The binder covered a patch of fibroblast growth factor 2 made up of a glutamate-bearing strand, the arginine just beyond it, neighbouring loops, and a stretch near the N-terminus rich in proline and phenylalanine. It was an antibody Fv, numbered here sequentially along each chain. All structures were predicted, and every outcome came from scoring their interfaces, with nothing measured.

Target sequence: MAASGITSLPALPEDGGAAFPPGHFKDPKRLYCKNGGFFLRIHPDGRVDGVREKSDPHVKLQLQAEERGVVSIKGVCANRYLAMKEDGRLLASKCVTEECFFFERLESNNYNTYRSRKYSSWYVALKRTGQYKLGSKTGPGQKAILFLPMSAKS

Starting Fv: VH: DVQLVESGGGLVQPGGSRKLSCAASGFDLSSFFLHWVRQAPEKGLEWVAYIGRTKYATYYADTVKGRFTISRDNPKNTLFLQMTSLRSEDTAMYYCARDTLVEEVQLYVMDVWGAGTTVTVSS VL: DIQLTQSPASLAVSLGQRVTISCRASESLIKYGYTDLQWYQQKPGQPPKLLIYAATYLQSGVPARFSGSGSGTDFSLNIHPVEEDDIAMYFCQQQRVPPDTFGGGTKLEIK

Predicted complex (target, then binder):
Amino acid sequence: MAASGITSLPALPEDGGAAFPPGHFKDPKRLYCKNGGFFLRIHPDGRVDGVREKSDPHVKLQLQAEERGVVSIKGVCANRYLAMKEDGRLLASKCVTEECFFFERLESNNYNTYRSRKYSSWYVALKRTGQYKLGSKTGPGQKAILFLPMSAKS
Amino acid sequence: DVQLVESGGGLVQPGGSRKLSCAASGFDLSSFFLHWVRQAPEKGLEWVAYIGRTKYATYYADTVKGRFTISRDNPKNTLFLQMTSLRSEDTAMYYCARDTLVEEVQLYVMDVWGAGTTVTVSS
Amino acid sequence: DIQLTQSPASLAVSLGQRVTISCRASESLIKYGYTDLQWYQQKPGQPPKLLIYAATYLQSGVPARFSGSGSGTDFSLNIHPVEEDDIAMYFCQQQRVPPDTFGGGTKLEIK
Repeated sequence: MAASGITSLPALPEDGGAAFPPGHFKDPKRLYCKNGGFFLRIHPDGRVDGVREKSDPHVKLQLQAEERGVVSIKGVCANRYLAMKEDGRLLASKCVTEECFFFERLESNNYNTYRSRKYSSWYVALKRTGQYKLGSKTGPGQKAILFLPMSAKS
Repeated sequence: DVQLVESGGGLVQPGGSRKLSCAASGFDLSSFFLHWVRQAPEKGLEWVAYIGRTKYATYYADTVKGRFTISRDNPKNTLFLQMTSLRSEDTAMYYCARDTLVEEVQLYVMDVWGAGTTVTVSS
Repeated sequence: DIQLTQSPASLAVSLGQRVTISCRASESLIKYGYTDLQWYQQKPGQPPKLLIYAATYLQSGVPARFSGSGSGTDFSLNIHPVEEDDIAMYFCQQQRVPPDTFGGGTKLEIK
């Protein structure tokens, strides 16, 4: 089944408005979680959490269009792809796999959600503590799944 | 001078196999998602297959699922359609088309099409 | 699957006339605030050519005598004034929900 066609309108204007071909790396982003104000962080060892410091080098992420409305999320410094595992853990993998694909959806409040393509009921989420939320505990309507993509070029 | 050129069509017997190619020039194929679309003689257009950036993003029409395989060779700037177990109903002009994001509306469109290659399945 | 029903199946008009081709979708084509409905022109012996995207947006290089309208489930392609070069098949297409589907086509001829 092809992807739902989820897109992220707020992320595109920050890149200077020019159209990017599908499959090309976009400028790096920070993903700001509404729940507690943490930026999603991918560590060099593959751990995933949140931090409030926007200057932390590990919050710099590259979102890559993989198909219509589906992205992979790579930590630029860690050179690892965010993955949702079958037990709901978030970690970052050196290699792209099907677990690295997320539906990107613009919600009515102008935040995005990132929903696992493989485990399609589960979302990327951060708790108010800055730790990631286990995918099996996520669902629509939670503040924890809402992310605002922000330019990380500067 | 953006262009897609299909090749590999021809006459094939029922149950046979054929591999179609679609060569891109004037742009980098790896930056785009891609389709195969077919048109039987004197008929409408039927979407056949879609490939995203990687092989993990492939999709097929029910009419060809299990028999056709879409693939891409980005270094060679080429898209492929491997067809097996061909039936008379597969007789058509086969087009490749590139899938381009139009950012202002956040939709994908098939903005560039090849000229097509004909596959005829006849006993 | 989303069905797209075009009407008429064919028509013949005089040069300079207005043509309206209808496309009806079996369900809404709205996707994230935009309508996922395209129009293609296919001249004899040629591949399809994109004319209109998102129901109403004119593709670059397409003459302004082509226009699209509609929302939700009911859409129209308008051609005015019709020229000899417009002899073709016209197809609507949706990509809102896989699989991608096309309308059955409308053949335009000049009297």

At the start, heavy-chain F33, Y50, R53, A57 and Y59 lay along target Q64 to R68, while heavy-chain Y56 reached target E98, F101 and R117. Target R68 formed salt bridges with heavy-chain D99 and light-chain D100.

## Design 1: heavy-chain F32V and Y108Q

Combining F32V in CDR-H1 with Y108Q in CDR-H3 reduced predicted binding, so the starting Fv remained the baseline. Heavy-chain Y108 had packed against target R68, which glutamine only grazed, and valine lost the faint contact of F32 with target P22. An aromatic ring is a good partner for arginine's flat guanidinium group, making its removal a plausible cost, although the two substitutions were not separated.

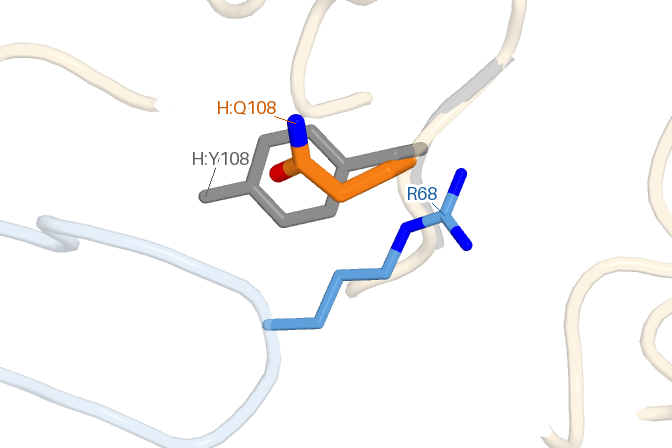
Heavy-chain Y108Q beside target R68, with the old binder laid onto the new pose, the old side chain gray, the new one orange and the target blue. The close-ups each come from a single predicted structure, whose polar contacts are dashed; the discussion ignores those that don't recur across predictions.

## Design 2: heavy-chain E103Y

Predicted affinity increased with E103Y in CDR-H3, and this became the baseline. The glutamate had rested against target A19; in a shifted pose, the tyrosine lay against target P21 and P22. Proline rings pack well on aromatic faces, so this largely nonpolar stretch probably suited tyrosine better than a carboxylate.

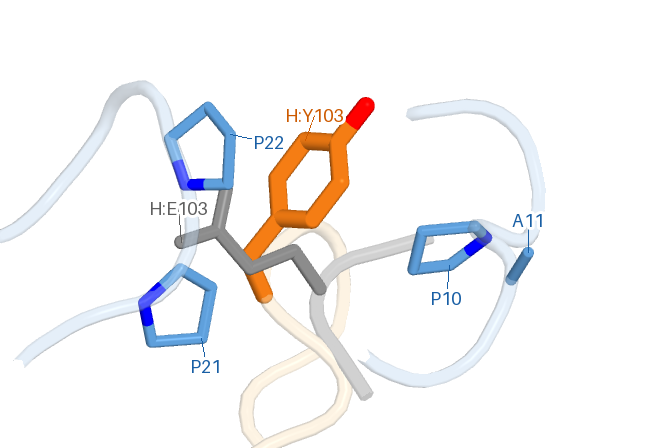
Heavy-chain E103Y with target P10, A11, P21 and P22, the old binder overlaid on the new pose.

## Design 3: heavy-chain Y56G and light-chain Y53Q

The design carrying Y56G in CDR-H2 and Y53Q in the light-chain framework scored far below the baseline and was dropped. No reliable pose emerged. Heavy-chain Y56 had packed against target E98 and F101 and made a backbone hydrogen bond to target R117, whereas light-chain Y53 had no stable contact. That makes the loss of the heavy-chain ring the likelier cause, though it was never tested alone.

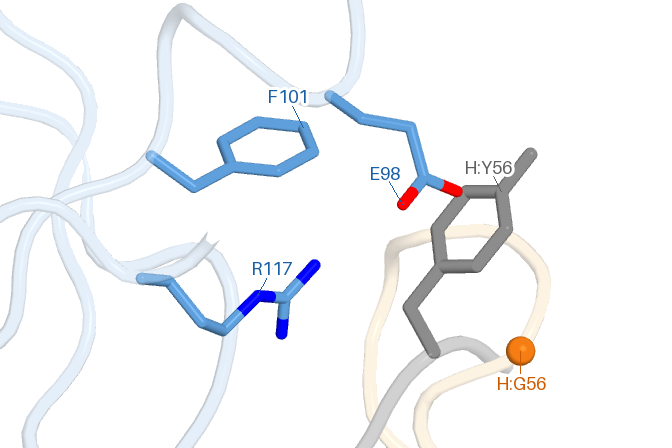
Heavy-chain Y56G with target E98, F101 and R117.

## Design 4: heavy-chain D28E and light-chain Y53S

Predicted affinity was lower with D28E in CDR-H1 and Y53S in the light-chain framework, and neither was kept. Neither original residue had consistently touched the target, and of the replacements only the serine brushed it, at G16. The pose moved, however, and heavy-chain Y103 came away from target P21 and P22, suggesting an indirect cost.

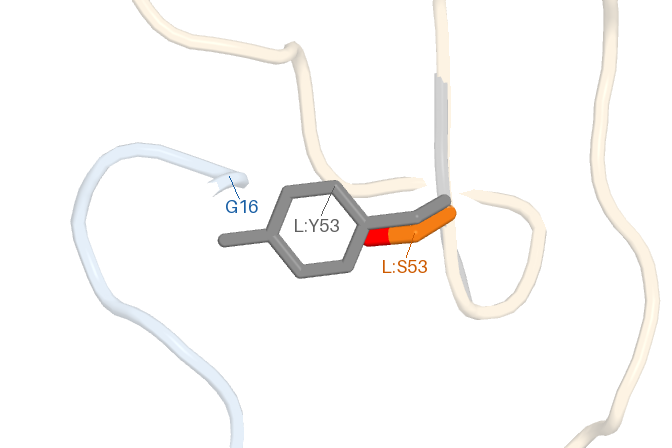
Light-chain Y53S near target G16, the old binder overlaid on the new pose.

## Design 5: heavy-chain Y50W

Y50W in CDR-H2 was expected to reduce affinity, so the baseline stood. Tryptophan kept the packing against target E67 and R68 but lost tyrosine's hydrogen bond to the R68 backbone. As the pose shifted, heavy-chain Y56 lost its bond to target R117, and heavy-chain Y103 left the prolines. In this background, the larger ring apparently fitted at the expense of other contacts.

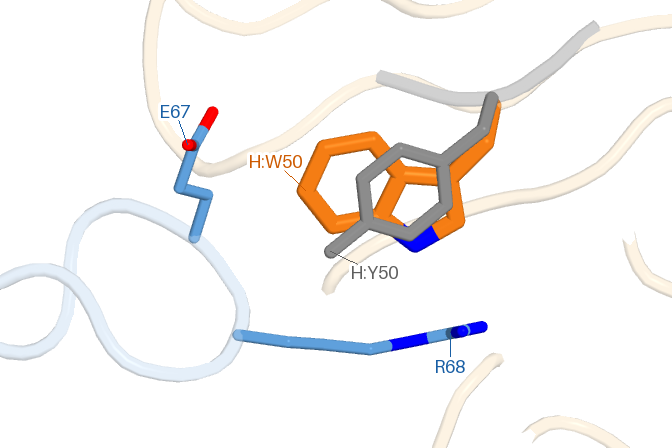
Heavy-chain Y50W with target E67 and R68, the old binder overlaid on the new pose.

## Design 6: heavy-chain G52D and V109I

Together, G52D in CDR-H2 and V109I in CDR-H3 sharply reduced predicted binding and were discarded. The complex could not be modelled with confidence. Heavy-chain G52 had sat just within reach of target E66 and E67, while heavy-chain V109 made no lasting contact, so the added negative charge was the stronger suspect.

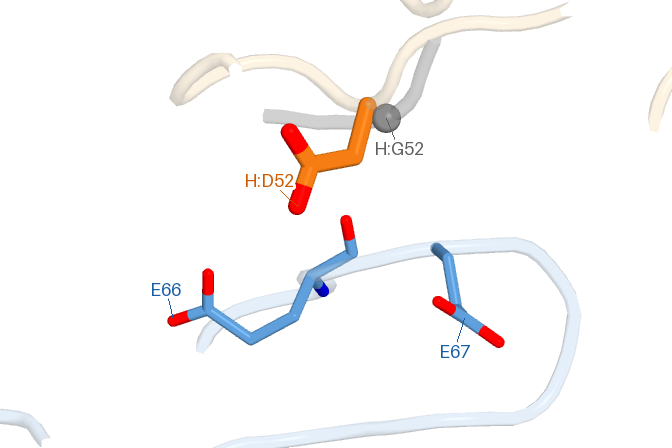
Heavy-chain G52D with target E66 and E67, the variant laid onto the earlier pose.

## Design 7: heavy-chain G52D

On its own, G52D also scored far below the baseline and was not kept. Again there was no dependable pose, showing that this substitution was enough without V109I. Aspartate probably crowded a space that glycine left open, was repelled by target E66 and E67, or both.

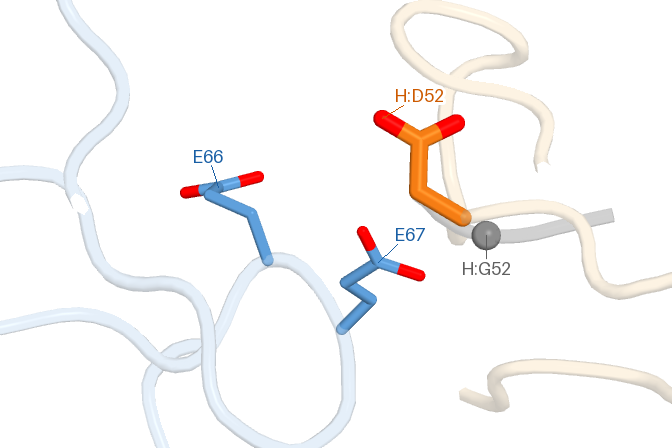
Heavy-chain G52D beside target E66 and E67.

## Design 8: heavy-chain F27W and A57S

Predicted binding improved with F27W in CDR-H1 and A57S in CDR-H2, and both entered the baseline. Serine retained alanine's packing against target E67 and added hydrogen bonds to target E67 and R117, although heavy-chain Y103 slipped off target P21. A small hydroxyl that can both donate and accept suits such an acid and base pair. Neither ring at heavy-chain position 27 engaged the target, so serine offers the simpler explanation, but an indirect contribution from tryptophan cannot be excluded.

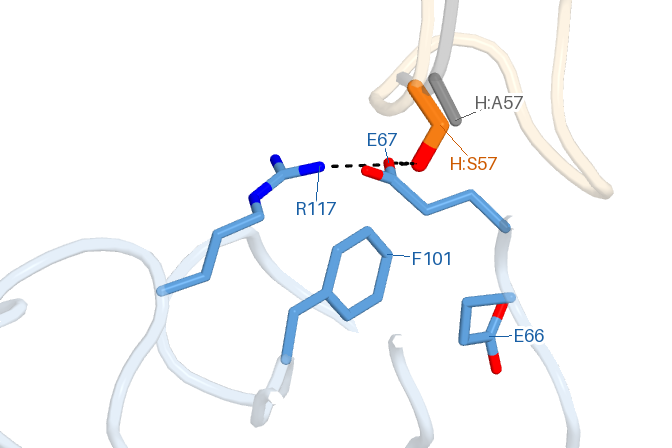
Heavy-chain A57S among target E66, E67, F101 and R117.

## Design 9: light-chain Y32F

Y32F in CDR-L1 left predicted binding essentially unchanged, and the tyrosine stayed. Removing the hydroxyl cost a hydrogen bond to target R105, while the phenylalanine settled against target L106. Either the exchange was about even or neither contact mattered much.

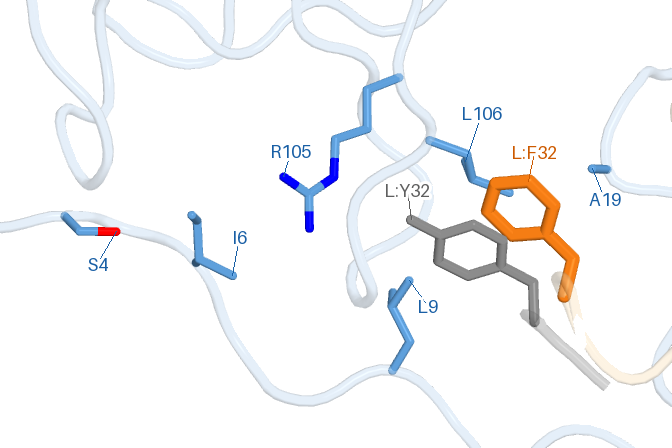
Light-chain Y32F with target residues including R105 and L106.

## Design 10: heavy-chain Y108G

Predicted affinity decreased with Y108G in CDR-H3, leaving the baseline as it was. Glycine could not replace the ring's packing against target R68. In the altered pose, heavy-chain Y50 also lost its bond to the R68 backbone, and heavy-chain L101 left target F25. New contacts with target P10 and L12 evidently did not compensate. Like design 1, this suggested that an aromatic ring beside R68 was useful.

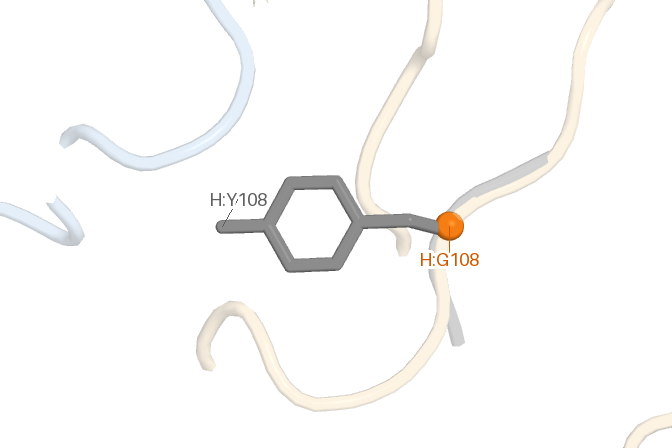
Heavy-chain Y108G, the old binder overlaid on the new pose, with no target residue near enough to draw.

## Design 11: heavy-chain F32Y

F32Y in CDR-H1 scored above the baseline and was carried forward. Neither side chain held a steady contact with the target, so local contacts do not explain the result. The pose did shift, giving heavy-chain Y103 a backbone-to-backbone hydrogen bond with target F20 and packing against target F25. The benefit may have come through the placement of CDR-H3.

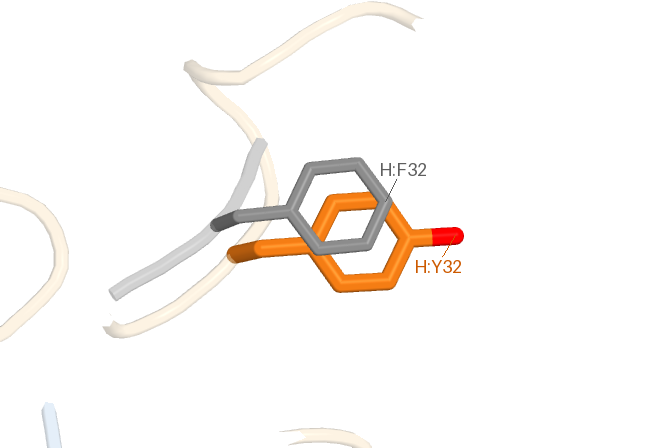
Heavy-chain F32Y, with no target residue near enough to draw.

## Design 12: light-chain Y32R

With Y32R in CDR-L1, predicted affinity was about the same, and the baseline was retained. Tyrosine had been packing against target R105, and arginine put a like charge near that residue. The expected repulsion carried no evident cost, perhaps because both long side chains could adjust.

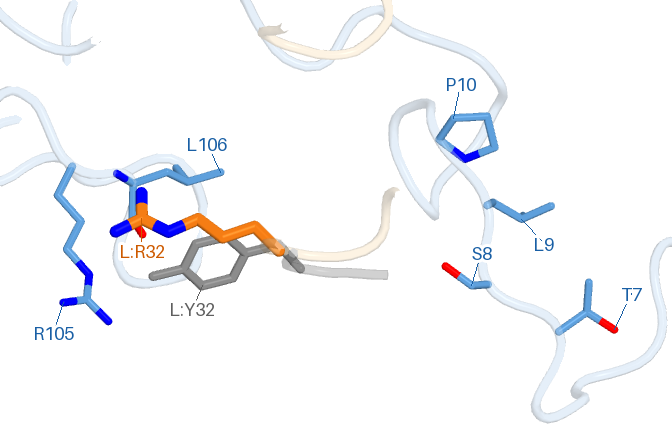
Light-chain Y32R with target T7 to P10, R105 and L106.

## Design 13: light-chain Y32N

Y32N at the same position lowered predicted affinity and was set aside. Asparagine lost the contact with target R105. Elsewhere, heavy-chain Y103 lost its hold on target F20 and F25, and heavy-chain Q106 left target A19. Since phenylalanine and arginine had been tolerated, a larger side chain here may have helped maintain the pose.

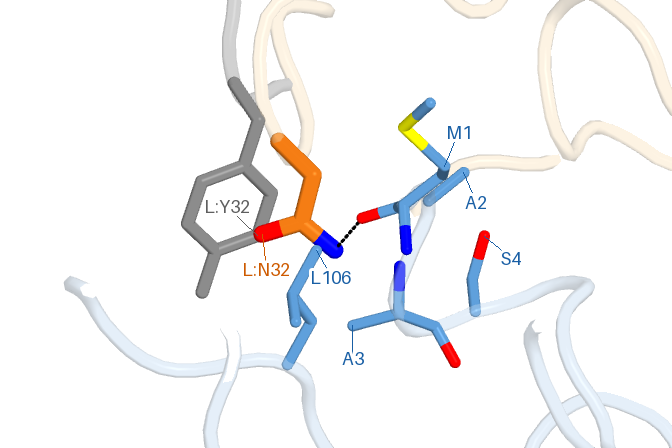
Light-chain Y32N with target M1 to S4 and L106, the old binder overlaid on the new pose.

## Design 14: heavy-chain L101F and Q106L

The CDR-H3 pair L101F and Q106L was expected to reduce affinity and was not adopted. Heavy-chain L101 had nestled against target F20 and F25, whereas phenylalanine met target A19. Heavy-chain Q106 had packed against target A19 and F20, whereas leucine only skimmed target L9. Heavy-chain Y103 also lost target F20 and F25, although heavy-chain T54 gained hydrogen bonds to target E66. Disengaging from the target's phenylalanines probably outweighed that gain, but neither substitution can be blamed individually.

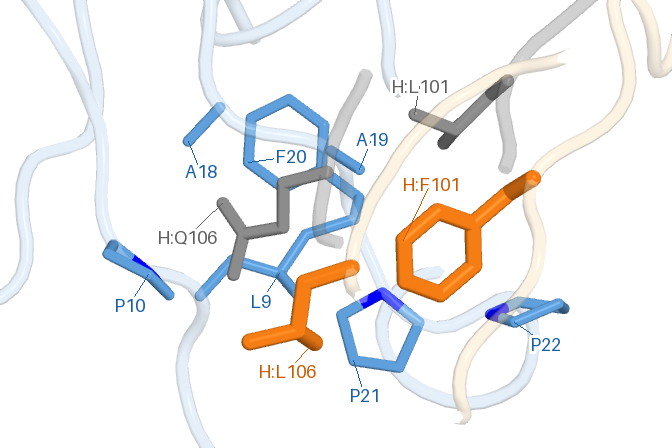
Heavy-chain L101F and Q106L with target L9, P10 and A18 to P22.

## Design 15: heavy-chain Y50W and light-chain Y32R

Predicted affinity was higher when Y50W in CDR-H2 was paired with Y32R in CDR-L1, and both were kept. Tryptophan packed against target E67 but gave up tyrosine's contacts with target R68, while the new arginine left target R105 and found no stable partner. In the shifted pose, heavy-chain T54 hydrogen-bonded to target E66 through both backbone and side chain, and heavy-chain R53 packed against target A65. Lost were the salt bridge from heavy-chain R53 to target E66 and the hydrogen bonds from heavy-chain H35 and S57 to target R68 and E67, respectively.

This mixed exchange does not clearly explain the gain. Y32R alone had been neutral, and Y50W had scored below an earlier baseline, so tryptophan's effect seemed to depend on the arginine, the intervening substitutions, or both.

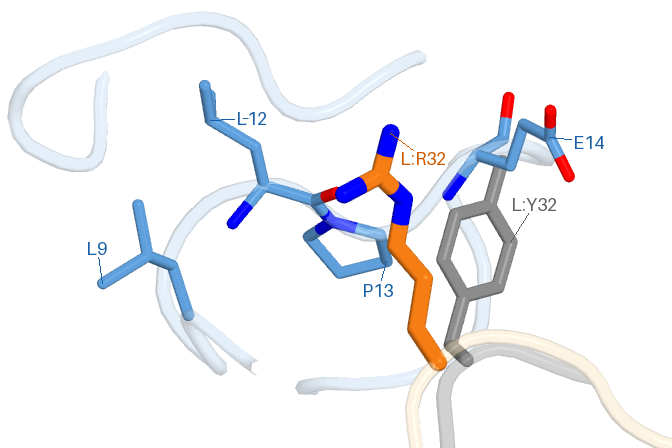
Light-chain Y32R with target L9, L12, P13 and E14, the old binder overlaid on the new pose.

## The final design and what the predictions favored

Design 15 was the best overall, scoring far above the start with a confidently modelled interface. It carried heavy-chain F27W, F32Y, Y50W, A57S and E103Y, plus light-chain Y32R.

Final Fv: VH: DVQLVESGGGLVQPGGSRKLSCAASGWDLSSYFLHWVRQAPEKGLEWVAWIGRTKYSTYYADTVKGRFTISRDNPKNTLFLQMTSLRSEDTAMYYCARDTLVYEVQLYVMDVWGAGTTVTVSS VL: DIQLTQSPASLAVSLGQRVTISCRASESLIKRGYTDLQWYQQKPGQPPKLLIYAATYLQSGVPARFSGSGSGTDFSLNIHPVEEDDIAMYFCQQQRVPPDTFGGGTKLEIK

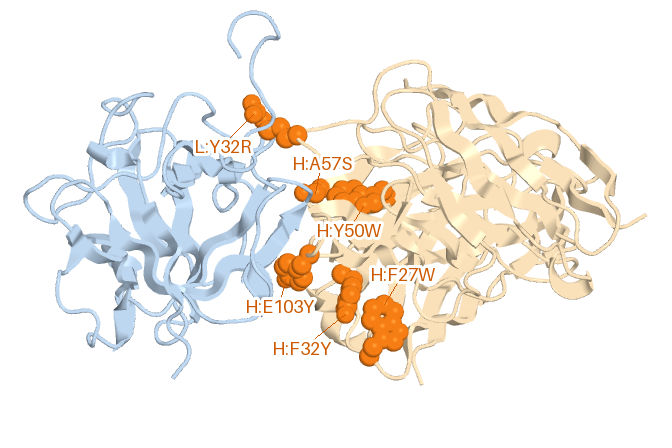
The whole final complex, with the target pale blue, the binder pale orange and side chains that differ from the start as orange spheres.

Along the target's acidic E66 and E67, the predictions favored aromatic packing from heavy-chain positions 33, 50 and 59, hydrogen bonds from heavy-chain R53 and the small hydroxyl residues T54 and S57, and glycine at heavy-chain 52. Next to these, heavy-chain Y56 supplied a ring against target T97, E98 and F101. Target R68 was best served by the ring of heavy-chain Y108 together with polar partners, in the end light-chain D36 and the backbones of light-chain Q95 and R96. Over target A19 to F25, the preferred heavy-chain combination was L101, Y103 and Q106.

The predictions argued against an acid at heavy-chain 52, stripping the ring from heavy-chain 108 or probably 56, asparagine at light-chain 32, and changes that pulled CDR-H3 off the target's prolines and phenylalanines.